Designing a nanobody against a bacterial enoyl-CoA hydratase

The surface our nanobody covers is a largely hydrophobic patch on a bacterial enoyl-CoA hydratase, made of a long loop rich in phenylalanine and the helices beside it. Every structure and verdict here comes from computation, with no affinity measured.

Here is the target: MTRFDSYRDAFPNARLTRKPNGVLEIALHTEGGKLVFNGHTHEQFVDLFHAVGEDRETRVVVLTGTGDAFMDAISPEGFDFFSPLGYDKILREGRKVLTNILDVEVPMITALYCCTANMRC

And here is the starting nanobody: QVQLVETGGGLVQAGGSLRLSCATSGFVSFLYISGWYRQAPGKERELVASIFSHGKILYADSVKGRFTISRDNAKNTISLEMNSLKPDDTAVYYCNIIIFFIFMRQNWGQGTQVTVSS

Computed backbone of the complex, before any changes:
């Protein structure tokens, strides 16, 4: 049982593949297709990048989307934009995602330049 | 950097209409949420209406049926058409953009005053 085995299947919107050479591939998806970003994925990515940062066997992270776009849409499900507590959660999670990404102490390569959601390269 | 400039506020009689406009600049190539918020004296800033990346729209219950939010990506403009205005709609109205990709970031305009007289 590797550290990767402890979290490999924990994230419904992230397909994780570990290669023998220490490369971790993270493919973001919604039900196997293009990612629909919403409040559920926003919260989920906090824990995803925490788990990735705690995995000291990883040497390089490759972050990509699924299909022909990195992210298809941003959708309101899982967000609460009508209360102060909902906004506090969004802001707190955003800071934690950023911190957790920065705590991934290996190179991270993303396909953001050519396949960012619904935008042409 | 993202810049947001609101226009269209003013004084209007109850039952009247106003159209707010928000010119956006310095923003291309990201998915974002566009919105209008308002803040009355002594109250918290609250969401009035928002547009999500592929067209889903949210309205506060208090404005549903009276206000219409729209976005013109060719003109980089976010608009709020306000009809059947009530004195309770009196507030400073703010344009807002939320960007989620690299990190969540809110971007605000300076606000425009809307005053609805009885």
């Amino acid at each position: 049982m590797t550290r990767f085995d402890s979290y490999r299947d924990a994230f419904p919107n992230a397909r994780l593949t570990r290669k023998p050479n220490g490369v971790l591939e993270i493919a973001l998806h919604t039900e196997g297709g293009k990612l629909v970003f919403n409040g559920h994925t926003h919260e989920q990515f906090v824990d995803l990048f925490h788990a990735v940062g705690e995995d000291r066997e990883t040497r390089v992270v490759v972050l990509t989307g699924t299909g022909d776009a990195f992210m298809d849409a941003i959708s309101p499900e899982g967000f609460d934009f009508f209360s102060p507590l909902g906004y506090d959660k969004i802001l707190r999670e955003g800071r934690k995602v950023l911190t957790n990404i920065l705590d991934v102490e290996v190179p991270m390569i993303t396909a953001l330049y050519c396949c960012t959601a619904n935008m042409r390269c | 950097q993202v810049q947001l400039v609101e226009t269209g506020g003013g004084l209007v009689q109850a039952g009247g209409s106003l159209r707010l406009s928000c010119a956006t600049s310095g923003f291309v190539s990201f998915l974002y949420i566009s919105g209008w918020y308002r803040q009355a004296p002594g109250k918290e800033r609250e969401l009035v209406a928002s547009i999500f990346s592929h067209g889903k729209i949210l309205y506060a219950d208090s404005v549903k049926g009276r206000f219409t939010i729209s976005r013109d990506n060719a003109k980089n403009t976010i608009s709020l058409e306000m009809n059947s205005l009530k004195p309770d709609d009196t507030a400073v109205y703010y344009c807002n953009i939320i960007i989620f990709f690299i990190f969540m970031r809110q971007n605000w305009g300076q606000g425009t005053q809307v005053t609805v007289s009885s």

We number each chain sequentially, without an antibody scheme. At the start, binder L31 and I33 in CDR1 and F52 in CDR2 lie along the target loop between M71 and F81. From the framework, L47 meets target F81 and F82, and Y37 hydrogen bonds to target Y87. In CDR3, F100 sits among target F37, H42, I74, F79 and I90, while M104 rests on target I90 and L91.

Design 1. We begin with F to L at position 100, in CDR3, and the prediction is a setback. The phenylalanine ring touches target F37, H42, I74, F79 and I90, whereas with leucine the binder cannot be placed reliably. Leucine may fit this pocket poorly, though we have no new contacts to confirm it. We keep the starting design.

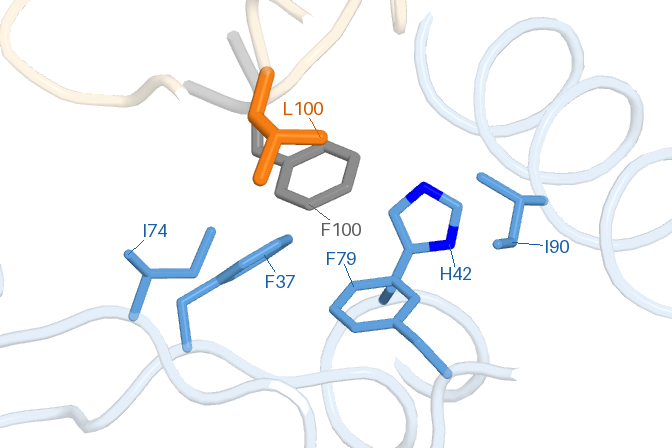
F to L at position 100, with the old side chain in gray, the new one in orange, and target F37, H42, I74, F79 and I90 in blue. The close-ups each come from a single predicted structure, whose polar contacts are dashed; only those that persist from model to model count as bonds in the text.

Design 2. Take V to Q at position 28, S to T at 29, S to R at 53 and F to A at 101. Predicted affinity stands far below that of the best design so far, and no dependable pose emerges. Of the four original residues, only S53 in CDR2 has a steady contact, a hydrogen bond to the backbone of target I74. Arginine might crowd that spot, but we cannot separate its effect from the others.

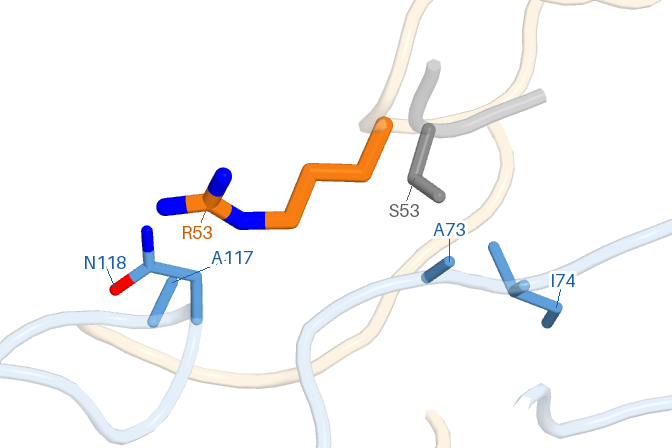
S to R at position 53, shown with target A73, I74, A117 and N118.

Design 3. Now F to V at position 100. Against the best design so far, it computes as about equivalent. Valine keeps only target F37 and I74. Elsewhere, binder Y37 loses its hydrogen bond to target Y87, while binder E44, H54 and I102 gain contacts with target P84, I74 and F45, respectively. Those gains may compensate, and since valine is tolerated where leucine is not, size alone cannot be the explanation. The edit is not carried forward.

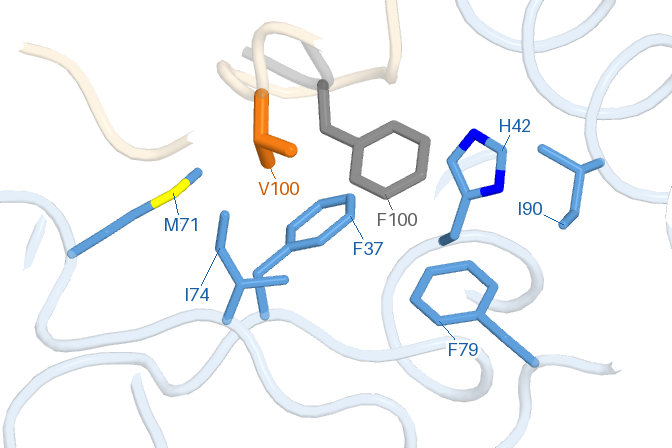
F to V at position 100, among target F37, H42, M71, I74, F79 and I90.

Design 4. Combining F to N at position 30, F to M at 52, and F to L at both 101 and 103 leaves a much weaker predicted binder. Its placement is uncertain. Only one of the replaced rings, F52 in CDR2, has steady partners, namely target I74, S75, P76 and F81. Trading that flat ring for a flexible chain is a plausible cause, although it is one edit among four.

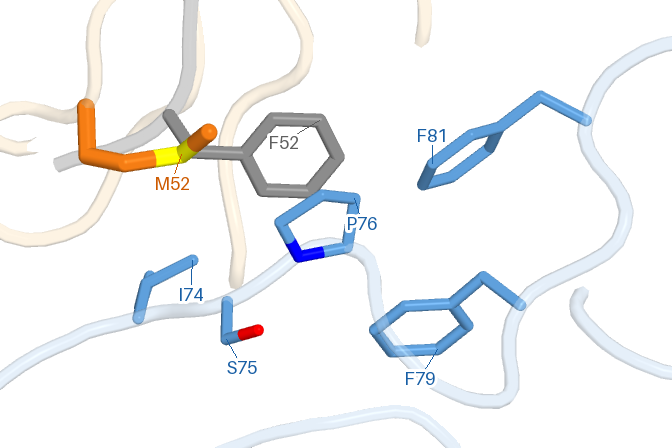
F to M at position 52, beside target I74, S75, P76, F79 and F81.

Design 5. Next come F to L at position 30, Y to W at 32, I to T at 33 and F to Y at 52. Expected affinity for the target is sharply reduced, and there is no trustworthy pose. Binder I33 and F52 both lie against target I74 and F81, and both replacements bring a hydroxyl. Burying a hydroxyl without a partner is costly, which may contribute here.

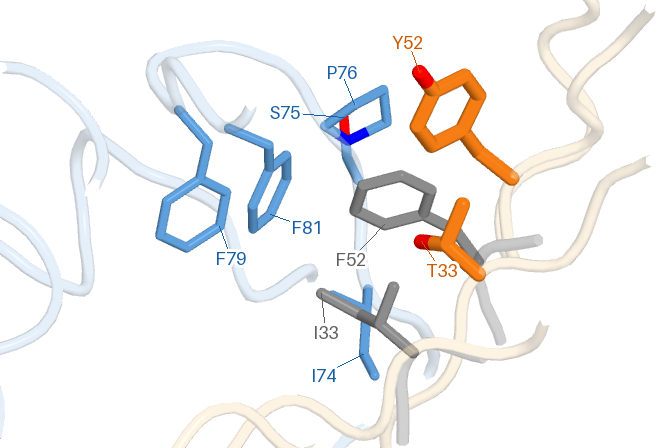
F to Y at position 52 and I to T at position 33, with target I74, S75, P76, F79 and F81.

Design 6. For V to I at position 28, S to I at 29, F to L at 30 and F to Q at 101, the computed verdict is a large setback. None of these CDR1 and CDR3 residues holds a steady target contact beforehand, yet the binder no longer settles into a clear pose. The contacts do not explain this one.

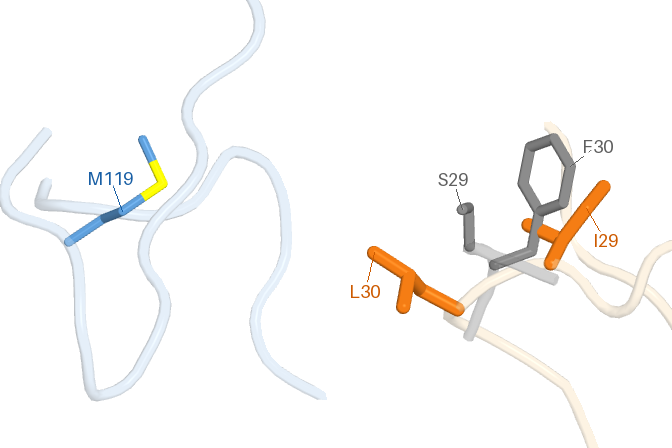
F to L at position 30 and S to I at position 29, shown with target M119.

Design 7. After I to L at position 33, in CDR1, modelled affinity stands below that of the best design so far. Isoleucine lies against target I74 and F81, and the leucine variant has no reliable placement. The two side chains are the same size and differ in where they branch, so shape may matter, at least in this sequence.

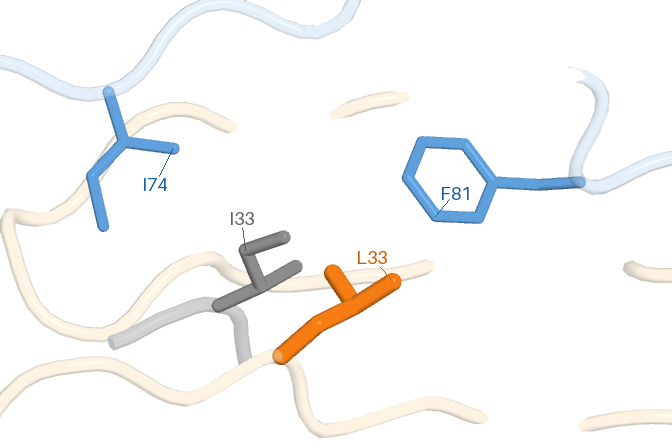
I to L at position 33, beside target I74 and F81.

Design 8. Here is F to I at position 52, alone. Compared with the best design so far, it is predicted to be far worse. The ring spreads across target I74, S75, P76 and F81, and without it the model finds no convincing pose. Isoleucine is hydrophobic too, so we can infer that this site favors something more particular, probably a flat aromatic face against proline and phenylalanine.

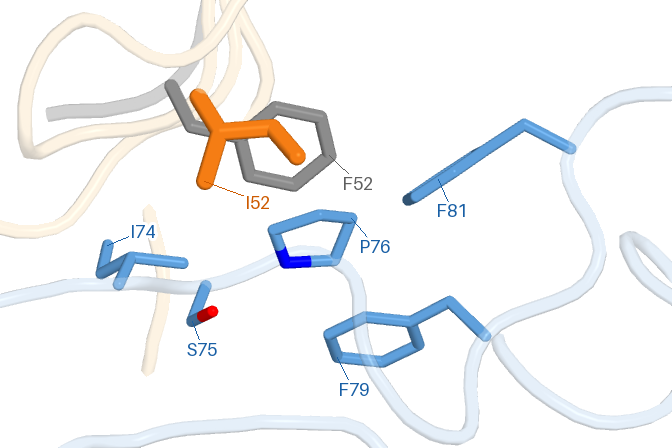
F to I at position 52, with the variant laid onto the earlier design's pose beside target I74, S75, P76, F79 and F81.

Design 9. Pairing L to Y at position 31, in CDR1, with H to N at 54, in CDR2, leaves a stronger predicted binder. Tyrosine keeps leucine's contacts with target M71, A73 and I74, adds D72, and hydrogen bonds to the M71 backbone. Position 54 trades target A73 for S75 and forms a backbone-to-backbone hydrogen bond with I74. Both edits plausibly help secure the target loop, so neither gets sole credit. We carry both forward.

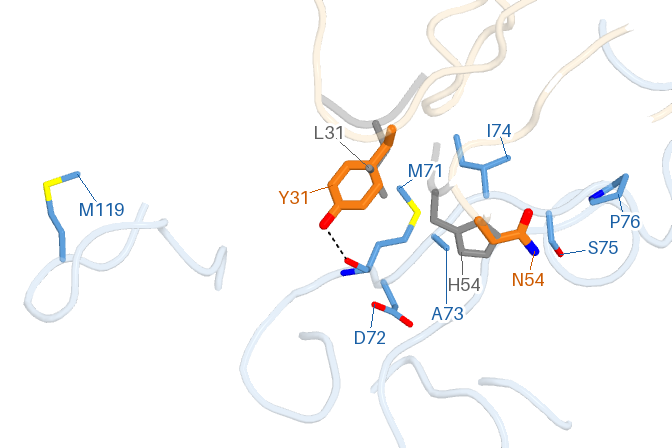
L to Y at position 31 and H to N at position 54, along target M71, D72, A73, I74, S75 and P76.

Design 10. With L to Q at position 58, in CDR2, predicted affinity for the target is improved. Glutamine touches target P76 and F82, just as leucine does, so the contacts offer no explanation. Perhaps an amide tip is more comfortable near water while the carbons behind it preserve the packing. Q58 stays.

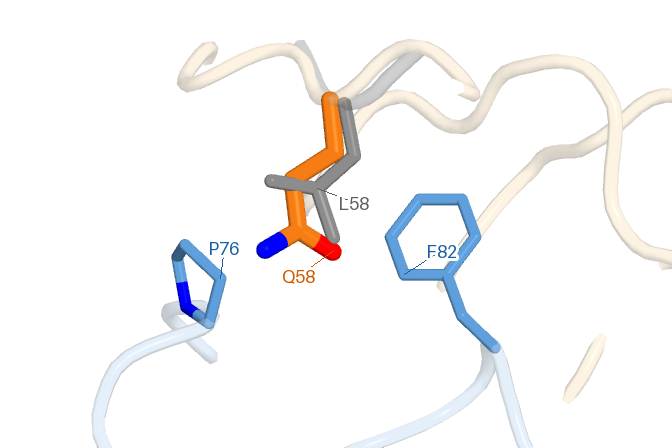
L to Q at position 58, beside target P76 and F82.

Design 11. Now consider F to R at position 30, K to Q at 56, I to L at 102 and Q to E at 106. In sum, the prediction is an improvement. In CDR3, I102 only grazes the target, while L102 reaches hydrophobic target F45, L63 and I101. Binder E106 turns a packing contact with target Y87 into a hydrogen bond, a natural role for a carboxylate, and also meets target L91. Binder Q56 keeps target P76 but gives up the salt bridge to E77, and position 30 still has no steady partner. The CDR3 gains look the likeliest cause, though none is isolated. We keep all four edits.

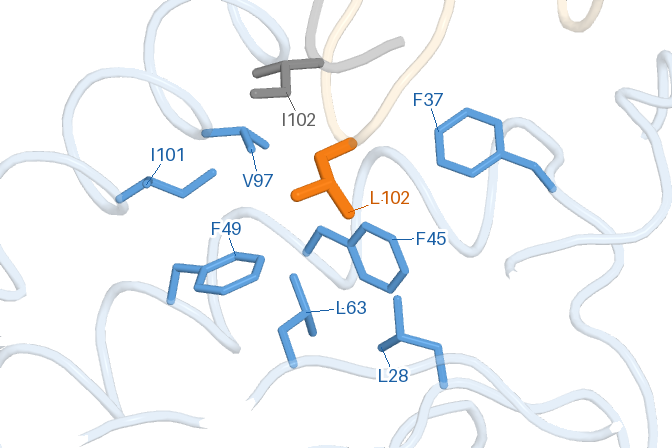
I to L at position 102, among target residues including F45, L63, V97 and I101.

Design 12. After F to L at position 100 and F to Y at 103, computed affinity stands far below that of the best design so far. Binder L100 retains target F37, H42 and I74 but loses F79. Where F103 rests on target G94, V97 and L98, tyrosine merely brushes L98. Between the edits, binder L102 loses target L63 and I101, suggesting that this stretch of CDR3 is displaced.

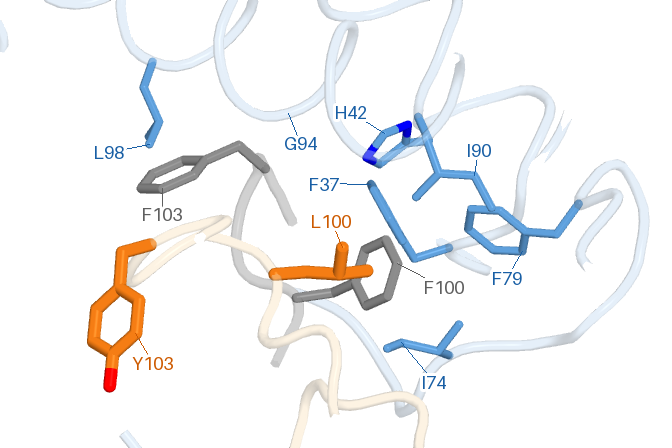
F to L at position 100 and F to Y at position 103, with target F37, H42, I74, F79, I90, G94 and L98.

Design 13. Next is F to G at position 103. Set against the best design so far, it is predicted to be better. The ring's packing on target G94, V97 and L98 disappears, leaving only a light touch on G94 and V97, but binder F101 gains target L112. Glycine's small size and backbone freedom may let its CDR3 neighbors settle more favorably. We carry G103 forward.

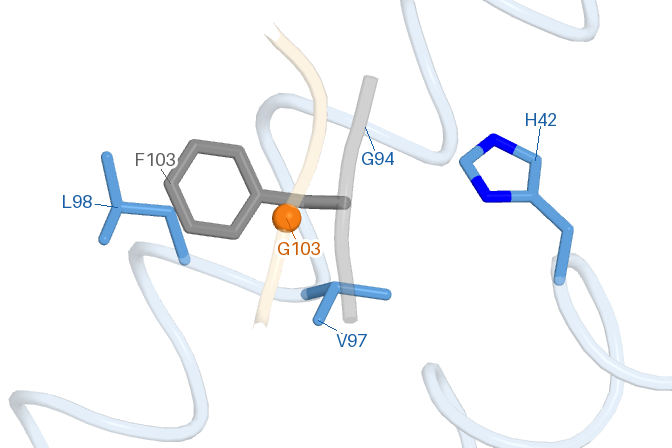
F to G at position 103, shown with target H42, G94, V97 and L98.

Design 14. Together, V to T at position 28 and Q to G at 58 leave the binder much weaker in the prediction. Position 28 has no steady contact either way. Glycine at 58 nearly loses touch with target F82, and binder F101 lets go of target L112. Losing the side chain over F82 is a reasonable suspect, but this pair cannot prove it. Both edits are dropped.

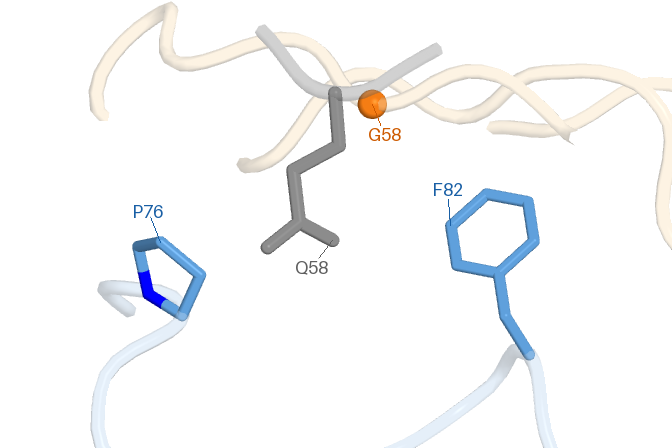
Q to G at position 58, beside target P76 and F82.

Design 15. With F to L at position 52 and Y to V at 59, both in CDR2, modelled affinity for the target is greatly reduced. Leucine keeps target I74, S75 and P76 but misses F81. Binder S53 and N54 also lose their backbone-to-backbone hydrogen bonds with target I74, although N54 finds another bond to it. Position 59 only skims target F82 before and after, so the missing ring seems the likelier cause.

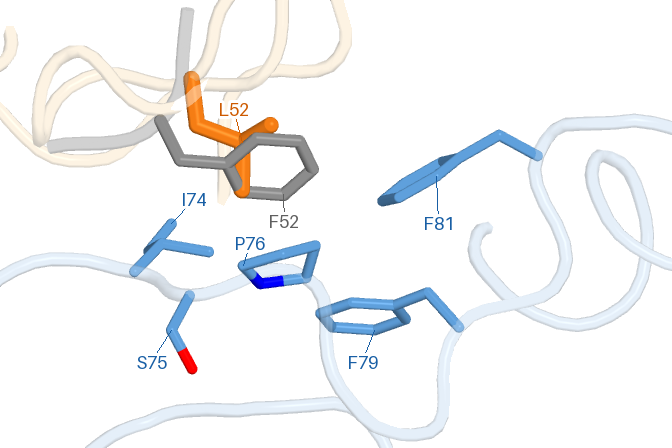
F to L at position 52, beside target I74, S75, P76, F79 and F81.

Design 16. Take Y to F at position 32, F to M at 52, I to W at 98 and F to S at 100. The predicted result is a major setback, with no credible pose. Beforehand, binder F52 and I98 both touch target F81, F100 occupies the pocket at target F37 and H42, and Y32 just grazes target I74. Several hydrophobic contacts are altered at once, so we cannot apportion the loss.

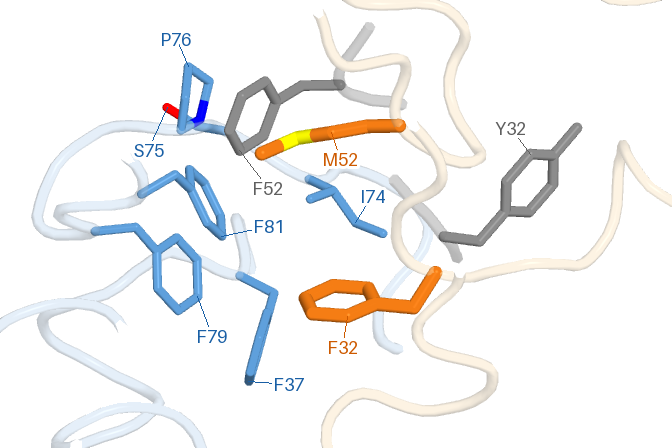
F to M at position 52 and Y to F at position 32, with target F37, I74, S75, P76, F79 and F81.

Design 17. After V to L at position 28, F to Y at both 52 and 100, and L to H at 102, expected affinity stands far below that of the best design so far. The pose is unresolved. Binder F52, F100 and L102 face largely nonpolar surroundings, including target F81, F79 and L63, respectively. Each replacement adds a polar group, which those sites may accommodate poorly.

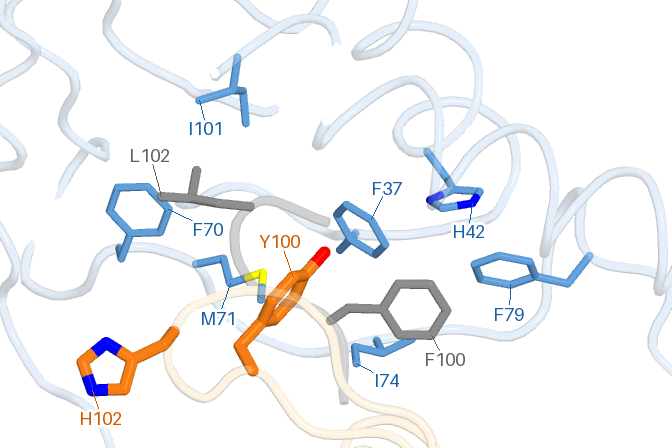
F to Y at position 100 and L to H at position 102, with the variant laid onto the earlier design's pose among target residues including F37, H42, I74, F79 and I101.

Design 18. Now G to W at position 103. Relative to the best design so far, it computes as far worse. Glycine lightly touches target G94 and V97, and tryptophan, for all its bulk, only grazes L98. Meanwhile binder F101 loses target L112, L102 loses target L63, and Y31 loses its hydrogen bond to target M71. A large side chain here seems to unseat contacts elsewhere.

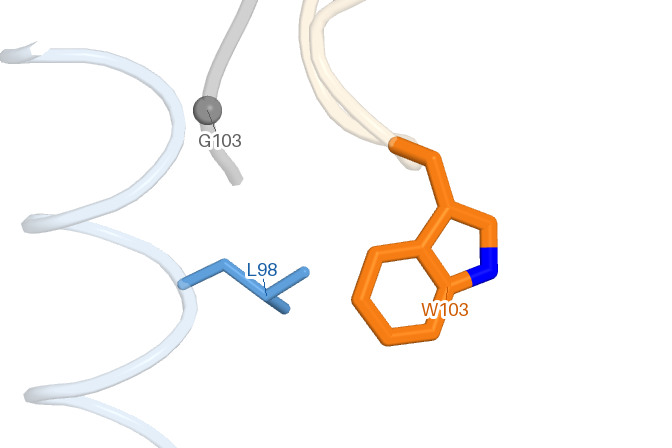
G to W at position 103 near target L98, with the old binder laid onto the new pose.

Design 19. Combining V to I at position 28 with I to L at 33 leaves a binder predicted to be about equally good. Position 28 still has no steady partner, and L33 keeps target F81 but loses I74. The hydrogen bond to the target M71 backbone passes from binder Y31 to R30. Leucine at 33 is a setback in design 7, so its cost apparently depends on the surrounding sequence. Neither edit is kept.

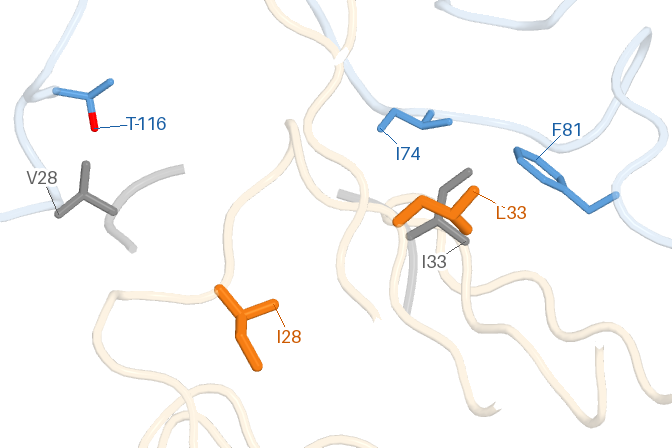
I to L at position 33 and V to I at position 28, shown with target I74, F81 and T116.

That makes design 13 the best overall, with a confidently modelled interface and a far better prediction than the start. It carries the new residues R30, Y31, N54, Q56, Q58, L102, G103 and E106.

Here is its sequence: QVQLVETGGGLVQAGGSLRLSCATSGFVSRYYISGWYRQAPGKERELVASIFSNGQIQYADSVKGRFTISRDNAKNTISLEMNSLKPDDTAVYYCNIIIFFLGMRENWGQGTQVTVSS

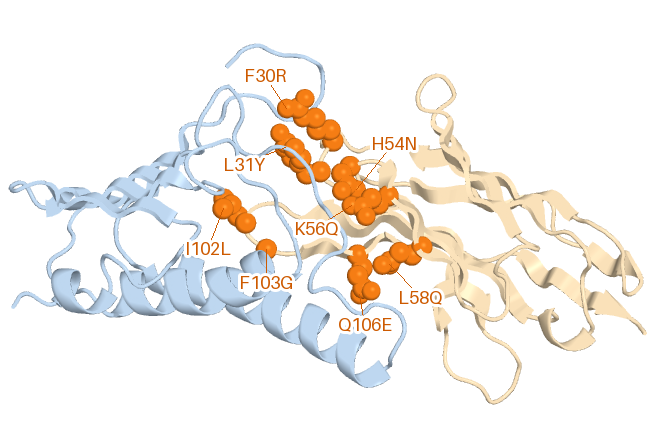
The whole final complex, with the target in pale blue, the binder in pale orange and the side chains that differ from the start as orange spheres.

So what does this target want? Along its loop, the predictions favor phenylalanine at binder position 52, spanning target I74, S75, P76 and F81, with hydrophobic binder I33, L47 and I98 also gathered on F81. They favor hydrogen bonds to the loop's backbone, supplied by binder Y31, S53 and N54, and glutamine at 58 over target F82.

In CDR3, they favor hydrophobic side chains at 100 to 102. Binder F100 sits against target F37, H42, I74 and F79, F101 against target F70 and L112, and L102 against target L63 and I101. Glycine is preferred at 103, after which binder M104 and E106 lie along the target helix, with the glutamate hydrogen bonding to target Y87.

The predictions argue against replacing binder F52, against leucine at 100 and against bulk at 103. More tentatively, because those edits come in groups, they discourage removing the side chain at 58 or adding polar groups at 33, 100 and 102.